The target is an HhH-GPD family protein from Candidatus Kaiserbacteria.

Target sequence: MPWRRTKDPYRILVSEVMLQQTQVSRVSKKYREFLNAYPAVRTLAKAPLADVLRVWSGLGYNRRAKFLYDAAKK

Starting minibinder sequence: MEIKIKEVPYEGVIYTAKIIRYNDGSFDVYVRPSDKSEYEGVFKFSKEGYELHVKSPDILMVIAQVVFDLL

Folding the sequences together gives this model.
């Protein structure tokens, strides 16, 4: 429930990166879609990049999605 | 309390990140361009909540990479 968001720096930073470039209403939907697919850094790290970019689609700035993906792989 | 300093390349710029980890699991991340003395971003995280202040989107991306490495 909401307490997980306050204790999860991963979810916080994903949302803040999305908010840089996109209207808040669109971020809410994409945020849920992205975190449902990739609920943790390790889940994101294991995913095929093409799938990550597909889920990110519509937010723009694919380089930022790739950067987060590459950061997770480390 | 542990303090770590690391350099992070992003978009052709080298940044210095200072990471402070506390015994209770909370942490702070400060980021500046390595050729500057002033920090341009901070992320503070604890059980009480978080603070995030950044002067630019590039600083936010560097903070995100640093924090993802901690997780």

Every structure and outcome here is a computed prediction, and none rests on a binding experiment.

## Mutant 1: the first strand

What follows from changing P to E at position 9 of the binder, where the proline has no lasting contact with the target?

The mutant scores level with its parent, the best design so far, which here is the starting sequence. The glutamate finds no partner either, which probably explains the tie. The change is not kept.

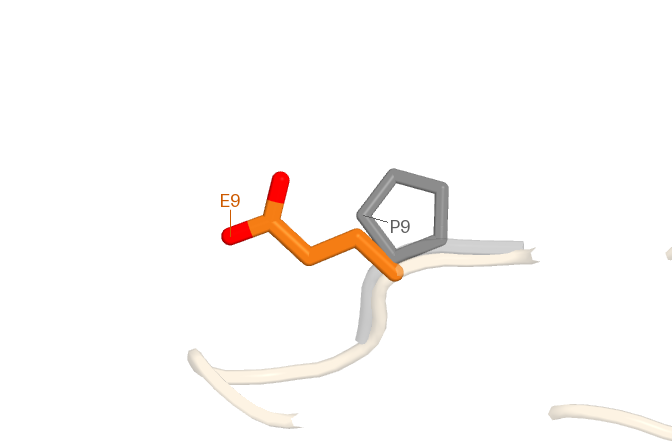
P to E at position 9, with no target residue near enough to draw; close-ups show old side chains in gray, new ones in orange and target residues in blue. Throughout, dashed lines are the polar contacts of just the one model drawn; the discussion ignores those that don't recur across predictions.

## Mutant 2: the chain's end

The binder's last residue, L71, rests against target P9, Y10 and V41. What does L to D at position 71 do?

There is no predicted gain or loss, and the parent stays. The aspartate only grazes V41, while binder E11 gains a salt bridge to target R63 and binder I63 meets target L13. Either these compensate or the leucine contributes little.

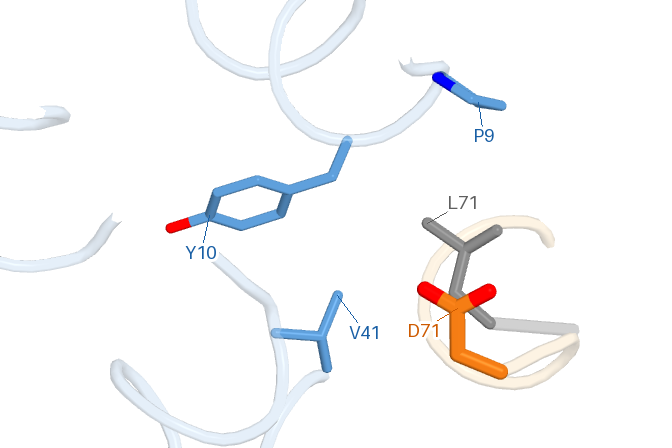
L to D at position 71, beside target P9, Y10 and V41.

## Mutant 3: along the helix

How does the binder fare with L to F at position 60, V to N at 67 and L to N at 71? In the parent, L60 lies against target E16, V17 and Q20, V67 against L13, and L71 against P9, Y10 and V41.

It is far less likely to bind, by the model, and is dropped. No reliable arrangement of the complex emerges. A polar asparagine facing the target's greasy L13 is a plausible cost, though the changes cannot be separated.

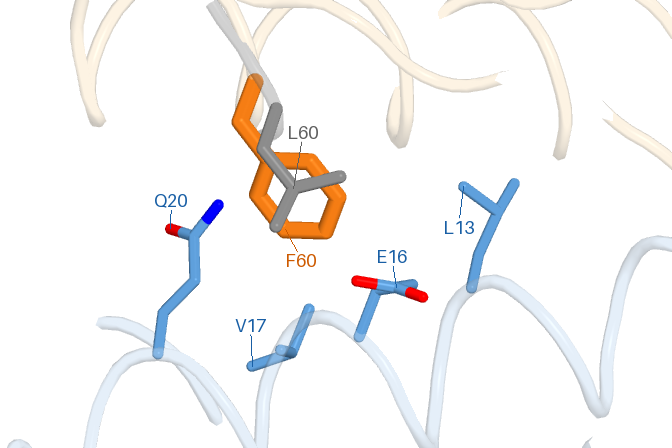
L to F at position 60, near target L13, E16, V17 and Q20.

## Mutant 4: aromatic residues

Binder F45 touches target K7, P9 and I12, Y50 touches I12, and F68 sits among target Y10, V41, L68, A71 and A72. What comes of F to Y at position 45, Y to L at 50 and F to H at 68?

The result is a large predicted loss, so the parent remains. The model cannot place this binder with confidence. Histidine is smaller and more polar than phenylalanine and may suit that nonpolar pocket poorly, but the other changes could share the blame.

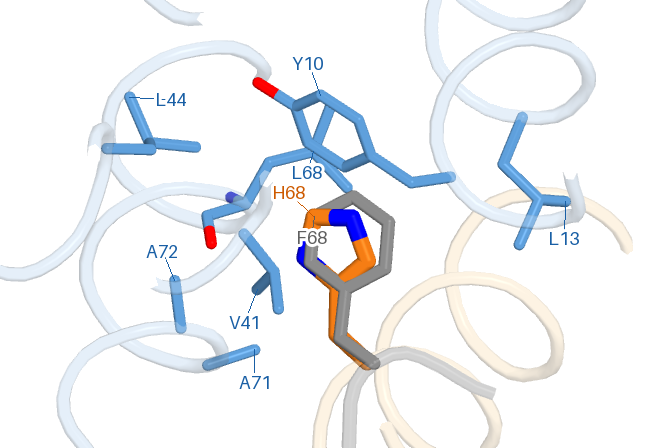
F to H at position 68, among target Y10, V41, L44, L68 and A71.

## Mutant 5: strand and helix

What about Y to T at position 10, P to Q at 57 and V to W at 67? Binder Y10 leans on target F67, P57 brushes Q20 and R64, and binder V67 meets L13.

The mutant underperforms in silico and is set aside. Its position on the target is uncertain, so explanations are tentative: threonine removes a ring that faced target F67, and tryptophan may be too bulky for valine's space.

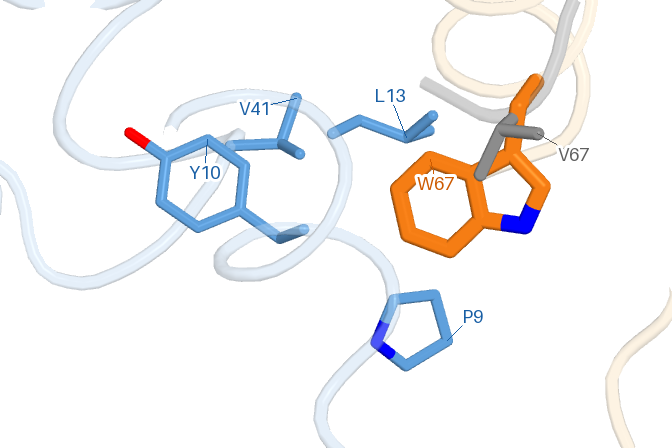
V to W at position 67, near target P9, Y10, L13 and V41.

## Mutant 6: polar groups

Binder E11 and P57 make only glancing contact, the first with target R63 and the second with Q20 and R64, while F43 covers P9, I12 and L13. How do E to Q at position 11, F to Y at 43 and P to H at 57 compare?

They score about even with the parent and are not kept. Q11 stays marginal, Y43 preserves the ring's contacts, and H57 settles against Q20 and R64, hydrogen bonding to the latter. Binder F68 gains target L13, but F45 loses I12 and M61 loses target L68, so the effects may cancel.

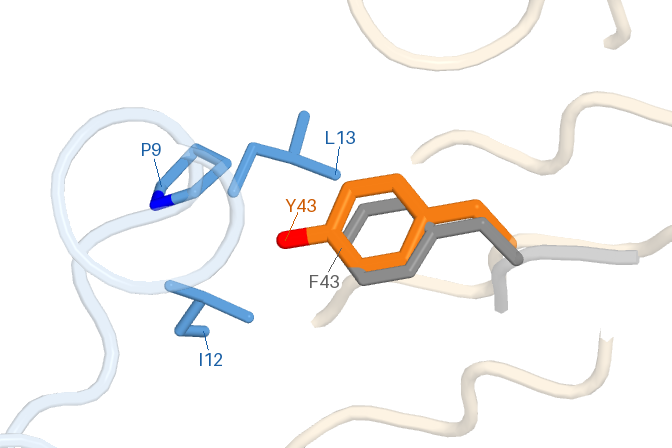
F to Y at position 43, against target P9, I12 and L13.

## Mutant 7: lysines and a leucine

What is the effect of Y to K at position 50, L to K at 60 and Q to L at 65? The old residues touch target I12; E16, V17 and Q20; and F67 and A71, respectively.

This mutant scores below the parent and is discarded. K50 and L65 retain their neighbors, and K60 forms a salt bridge with E16 but leaves V17 and Q20. Binder F43, F45 and M61 lose target L13, I12 and L68, respectively. The new charge pair apparently cannot make up for looser nonpolar packing.

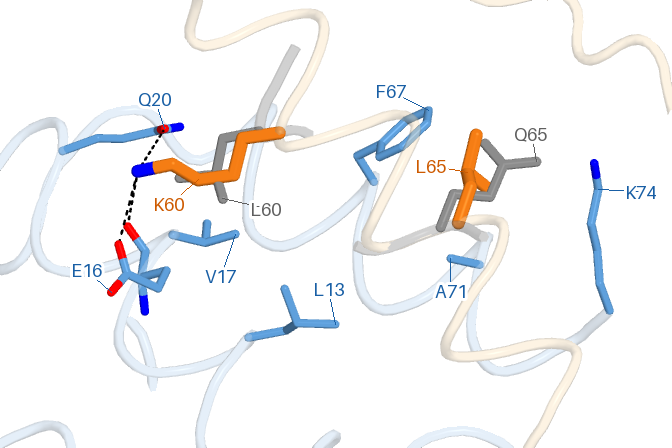
L to K at position 60 and Q to L at 65, with target E16, V17, Q20, F67 and A71.

## Mutant 8: an arginine

And if the only change is L to R at position 60, where the leucine contacts target E16, V17 and Q20?

The binder is about as likely to bind as before, by the model, and the leucine stays. Arginine gives up V17 but lies along E16 and Q20 and hydrogen bonds to Q20. This partly polar patch seems to accept a long charged side chain as a fair trade.

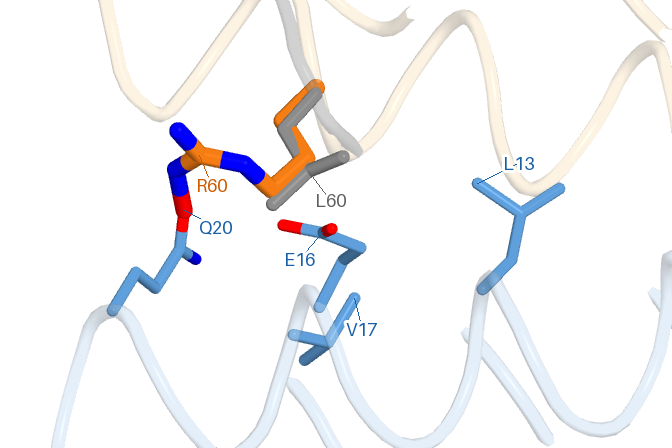
L to R at position 60, near target L13, E16, V17 and Q20.

## Mutant 9: modest substitutions

Binder Y10 contacts target F67, R32 has no regular partner on the target, and P57 skims Q20 and R64. What happens with Y to F at position 10, R to K at 32 and P to S at 57?

The mutant ties with the parent in silico and does not replace it. F10 still meets target F67, suggesting that the hydroxyl is dispensable, and K32 stays out of the interface. S57 touches Q20 and hydrogen bonds to R64, and binder E11 pairs with R63, without net benefit.

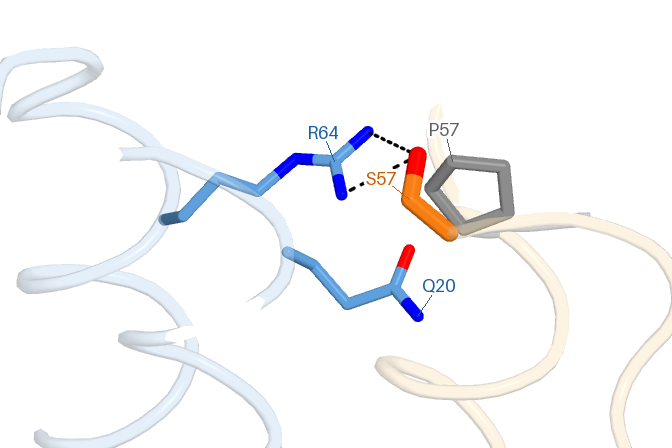
P to S at position 57, beside target Q20 and R64.

## Mutant 10: mid-helix

Binder Q65 lies against target F67 and A71. How does Q to Y at position 65 turn out?

It brings a predicted gain, and this mutant becomes the parent. Tyrosine has the same partners, but its broad ring probably covers their nonpolar surface better than an amide does. Binder F68 also trades target A72 for L44, and E11 forms a salt bridge with R63.

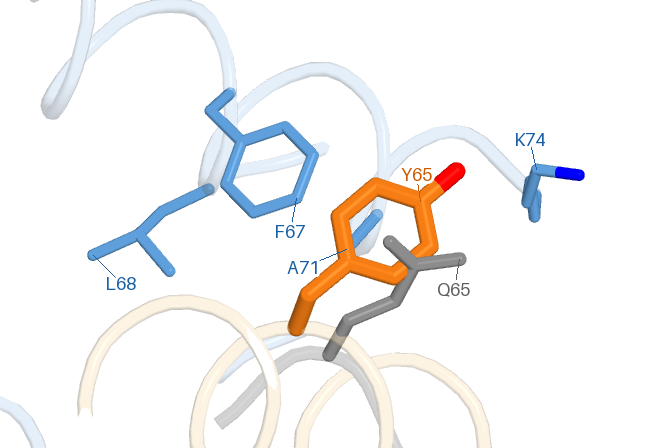
Q to Y at position 65, with target F67, L68, A71 and K74.

## Mutant 11: sheet and helix

Where do F to R at position 27, A to Q at 64 and Y to F at 65 lead? Binder F27 rests on target P9, A64 just reaches L13, V17 and L68, and Y65 covers F67 and A71.

The mutant is less likely to bind, by the model, and is not carried on. R27 leaves P9, Q64 presses against L13, V17 and L68, and F65 adds target K74. Binder F45 loses K7 and I12, and F68 swaps L44 for L13. Wedging an amide among nonpolar residues may be costly, though that change is not tested alone.

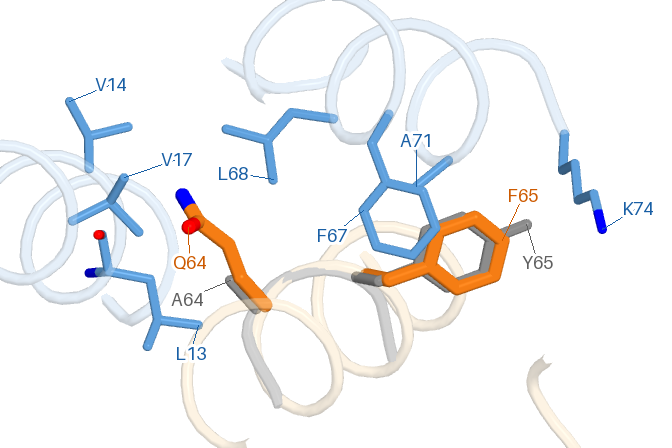
Y to F at position 65 and A to Q at 64, with target L13, V17, F67, L68, A71 and K74.

## Mutant 12: tyrosines and a proline

In the parent, binder Y10 touches target F67, Y50 touches I12 and hydrogen bonds to E16, and P57 grazes Q20 and R64. What results from Y to W at position 10, Y to H at 50 and P to K at 57?

The mutant scores far below the parent and is dropped. With no dependable model of the complex, contacts cannot explain the fall. Histidine might not replace tyrosine's packing, or the lysine might be repelled by target R64.

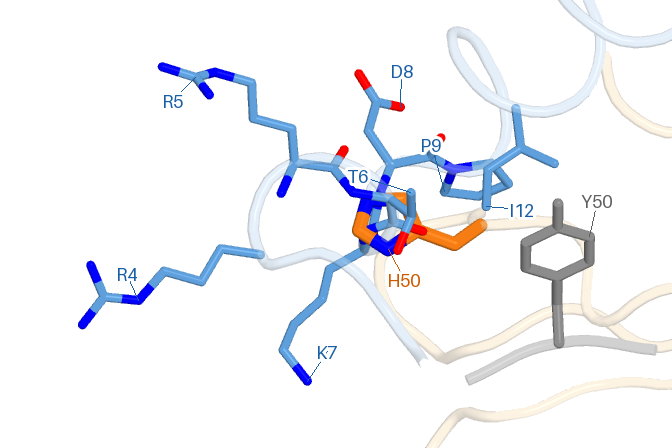
Y to H at position 50, laid onto the parent's pose, near target K7, D8, P9 and I12.

## Mutant 13: acids and a leucine

How does the design respond to E to T at position 48, D to N at 69 and L to Q at 71? Binder E48 has no stable target contact, D69 touches target K74, and L71 touches P9, Y10 and V41.

It outperforms the parent in silico, and all three changes go forward. T48 has no steady partner, N69 hydrogen bonds to the backbone of target A71, and Q71 keeps only V41. Binder I63, V67 and F68 gain target L13, P9 and V14, respectively. The helix may be seating more snugly, but no single change can take the credit.

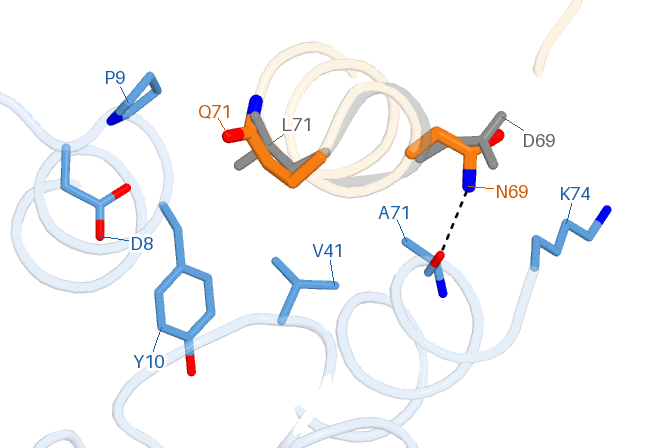
L to Q at position 71 and D to N at 69, with target P9, Y10, V41, A71 and K74.

## Mutant 14: phenylalanines and an amide

Binder F27 contacts target P9, F45 contacts K7, P9 and I12, and N69 bonds to the backbone of A71. What do F to Y at position 27, F to A at 45 and N to Q at 69 produce?

The mutant scores above the parent and takes its place. Y27 and A45 only brush P9, and Q69 rests against A71 in place of the hydrogen bond. Binder F43 loses I12, and Y50 loses its bond to E16. These thinner contacts do not explain the gain, but the ring at 45 appears unnecessary.

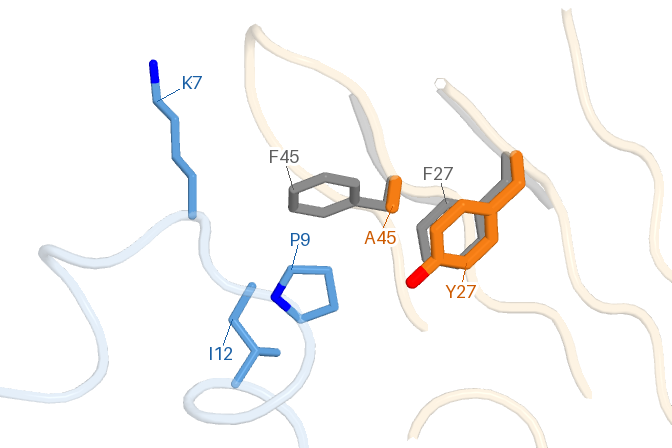
F to A at position 45 and F to Y at 27, near target K7, P9 and I12.

## Mutant 15: moving rings

What follows Y to D at position 10, F to I at 43 and Q to F at 69? Binder Y10 lies on target F67, F43 on P9 and L13, and Q69 on A71.

The predicted loss is large, and the parent is retained. D10 and F69 make no lasting contact, and I43 hardly reaches P9 and L13. Binder E11 loses its salt bridge, while Y50 shifts from target I12 to P9 and F68 from L44 to A72. Removing rings at 10 and 43 probably uncovers nonpolar surface on both sides of the helix.

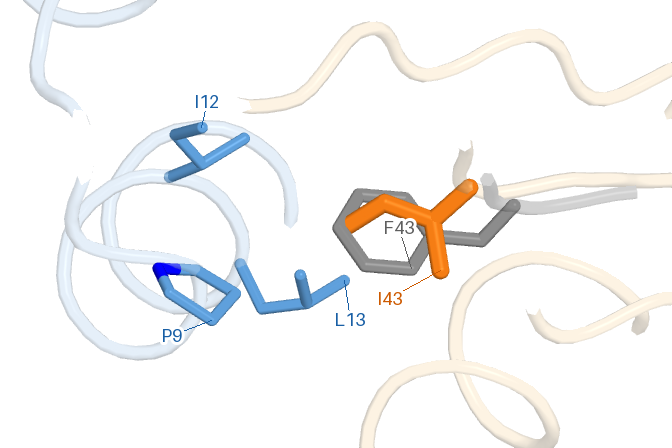
F to I at position 43, beside target P9, I12 and L13.

## Mutant 16: loops and pocket

Binder E11 forms a salt bridge with target R63, T48 grazes K7, and F68 nestles among target Y10, V41, L44, L68 and A71. How do E to L at position 11, T to V at 48 and F to Y at 68 fare?

The mutant underperforms badly in silico and is not kept. L11 touches R63 without pairing with its charge, and V48 still only grazes K7. Y68 loses V41 and A71, and binder I63 loses L13. The pocket may resist a polar group, as suspected with histidine, although the missing salt bridge could also matter.

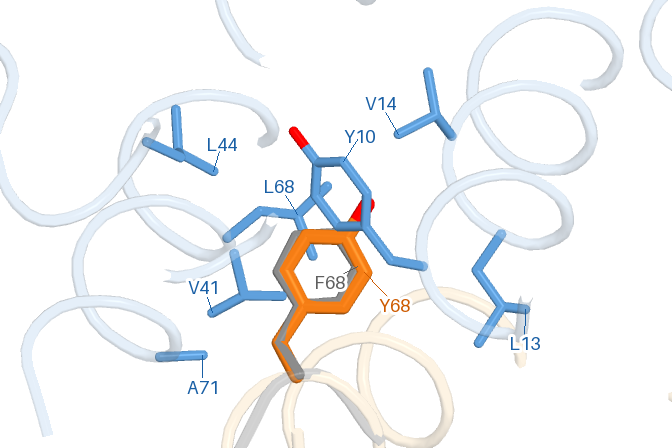
F to Y at position 68, among target Y10, V41, L44, L68 and A71.

## What the target wants

The best design is mutant 14, which is far more likely to bind than the starting design, by the model, and has a confidently predicted interface. It differs from the start in carrying Y27, A45, T48, Y65, Q69 and Q71.

Final sequence: MEIKIKEVPYEGVIYTAKIIRYNDGSYDVYVRPSDKSEYEGVFKASKTGYELHVKSPDILMVIAYVVFQLQ

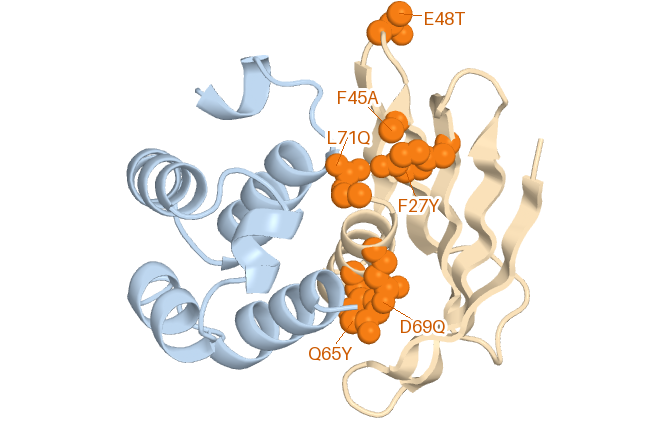
The final complex, with the target in pale blue, the binder in pale orange and side chains that differ from the start as orange spheres.

The predictions favor a largely nonpolar helix face. Binder F68 fills the pocket of target Y10, V41, L44, L68 and A71, while M61 meets V17, R64, F67 and L68. Binder I63, A64 and V67 cover target L13. Tyrosine at 65, over target F67 and A71, is the only change shown to help on its own.

On the flanks, the predictions favor F or Y at binder position 10, facing target F67, and at 43, facing P9 and L13. They also support keeping Y50 against target I12 and E11 paired with R63. Position 60 accepts leucine or arginine, position 45 can be small, and position 71 can be polar. Extra hydrogen bonds from position 57 bring no evident benefit.

The changes to avoid are polar rings at binder position 68, asparagine or tryptophan at 67, glutamine at 64, and loss of the rings at 10 and 43. Each appears only alongside other changes, so these warnings remain inferences from the predicted losses.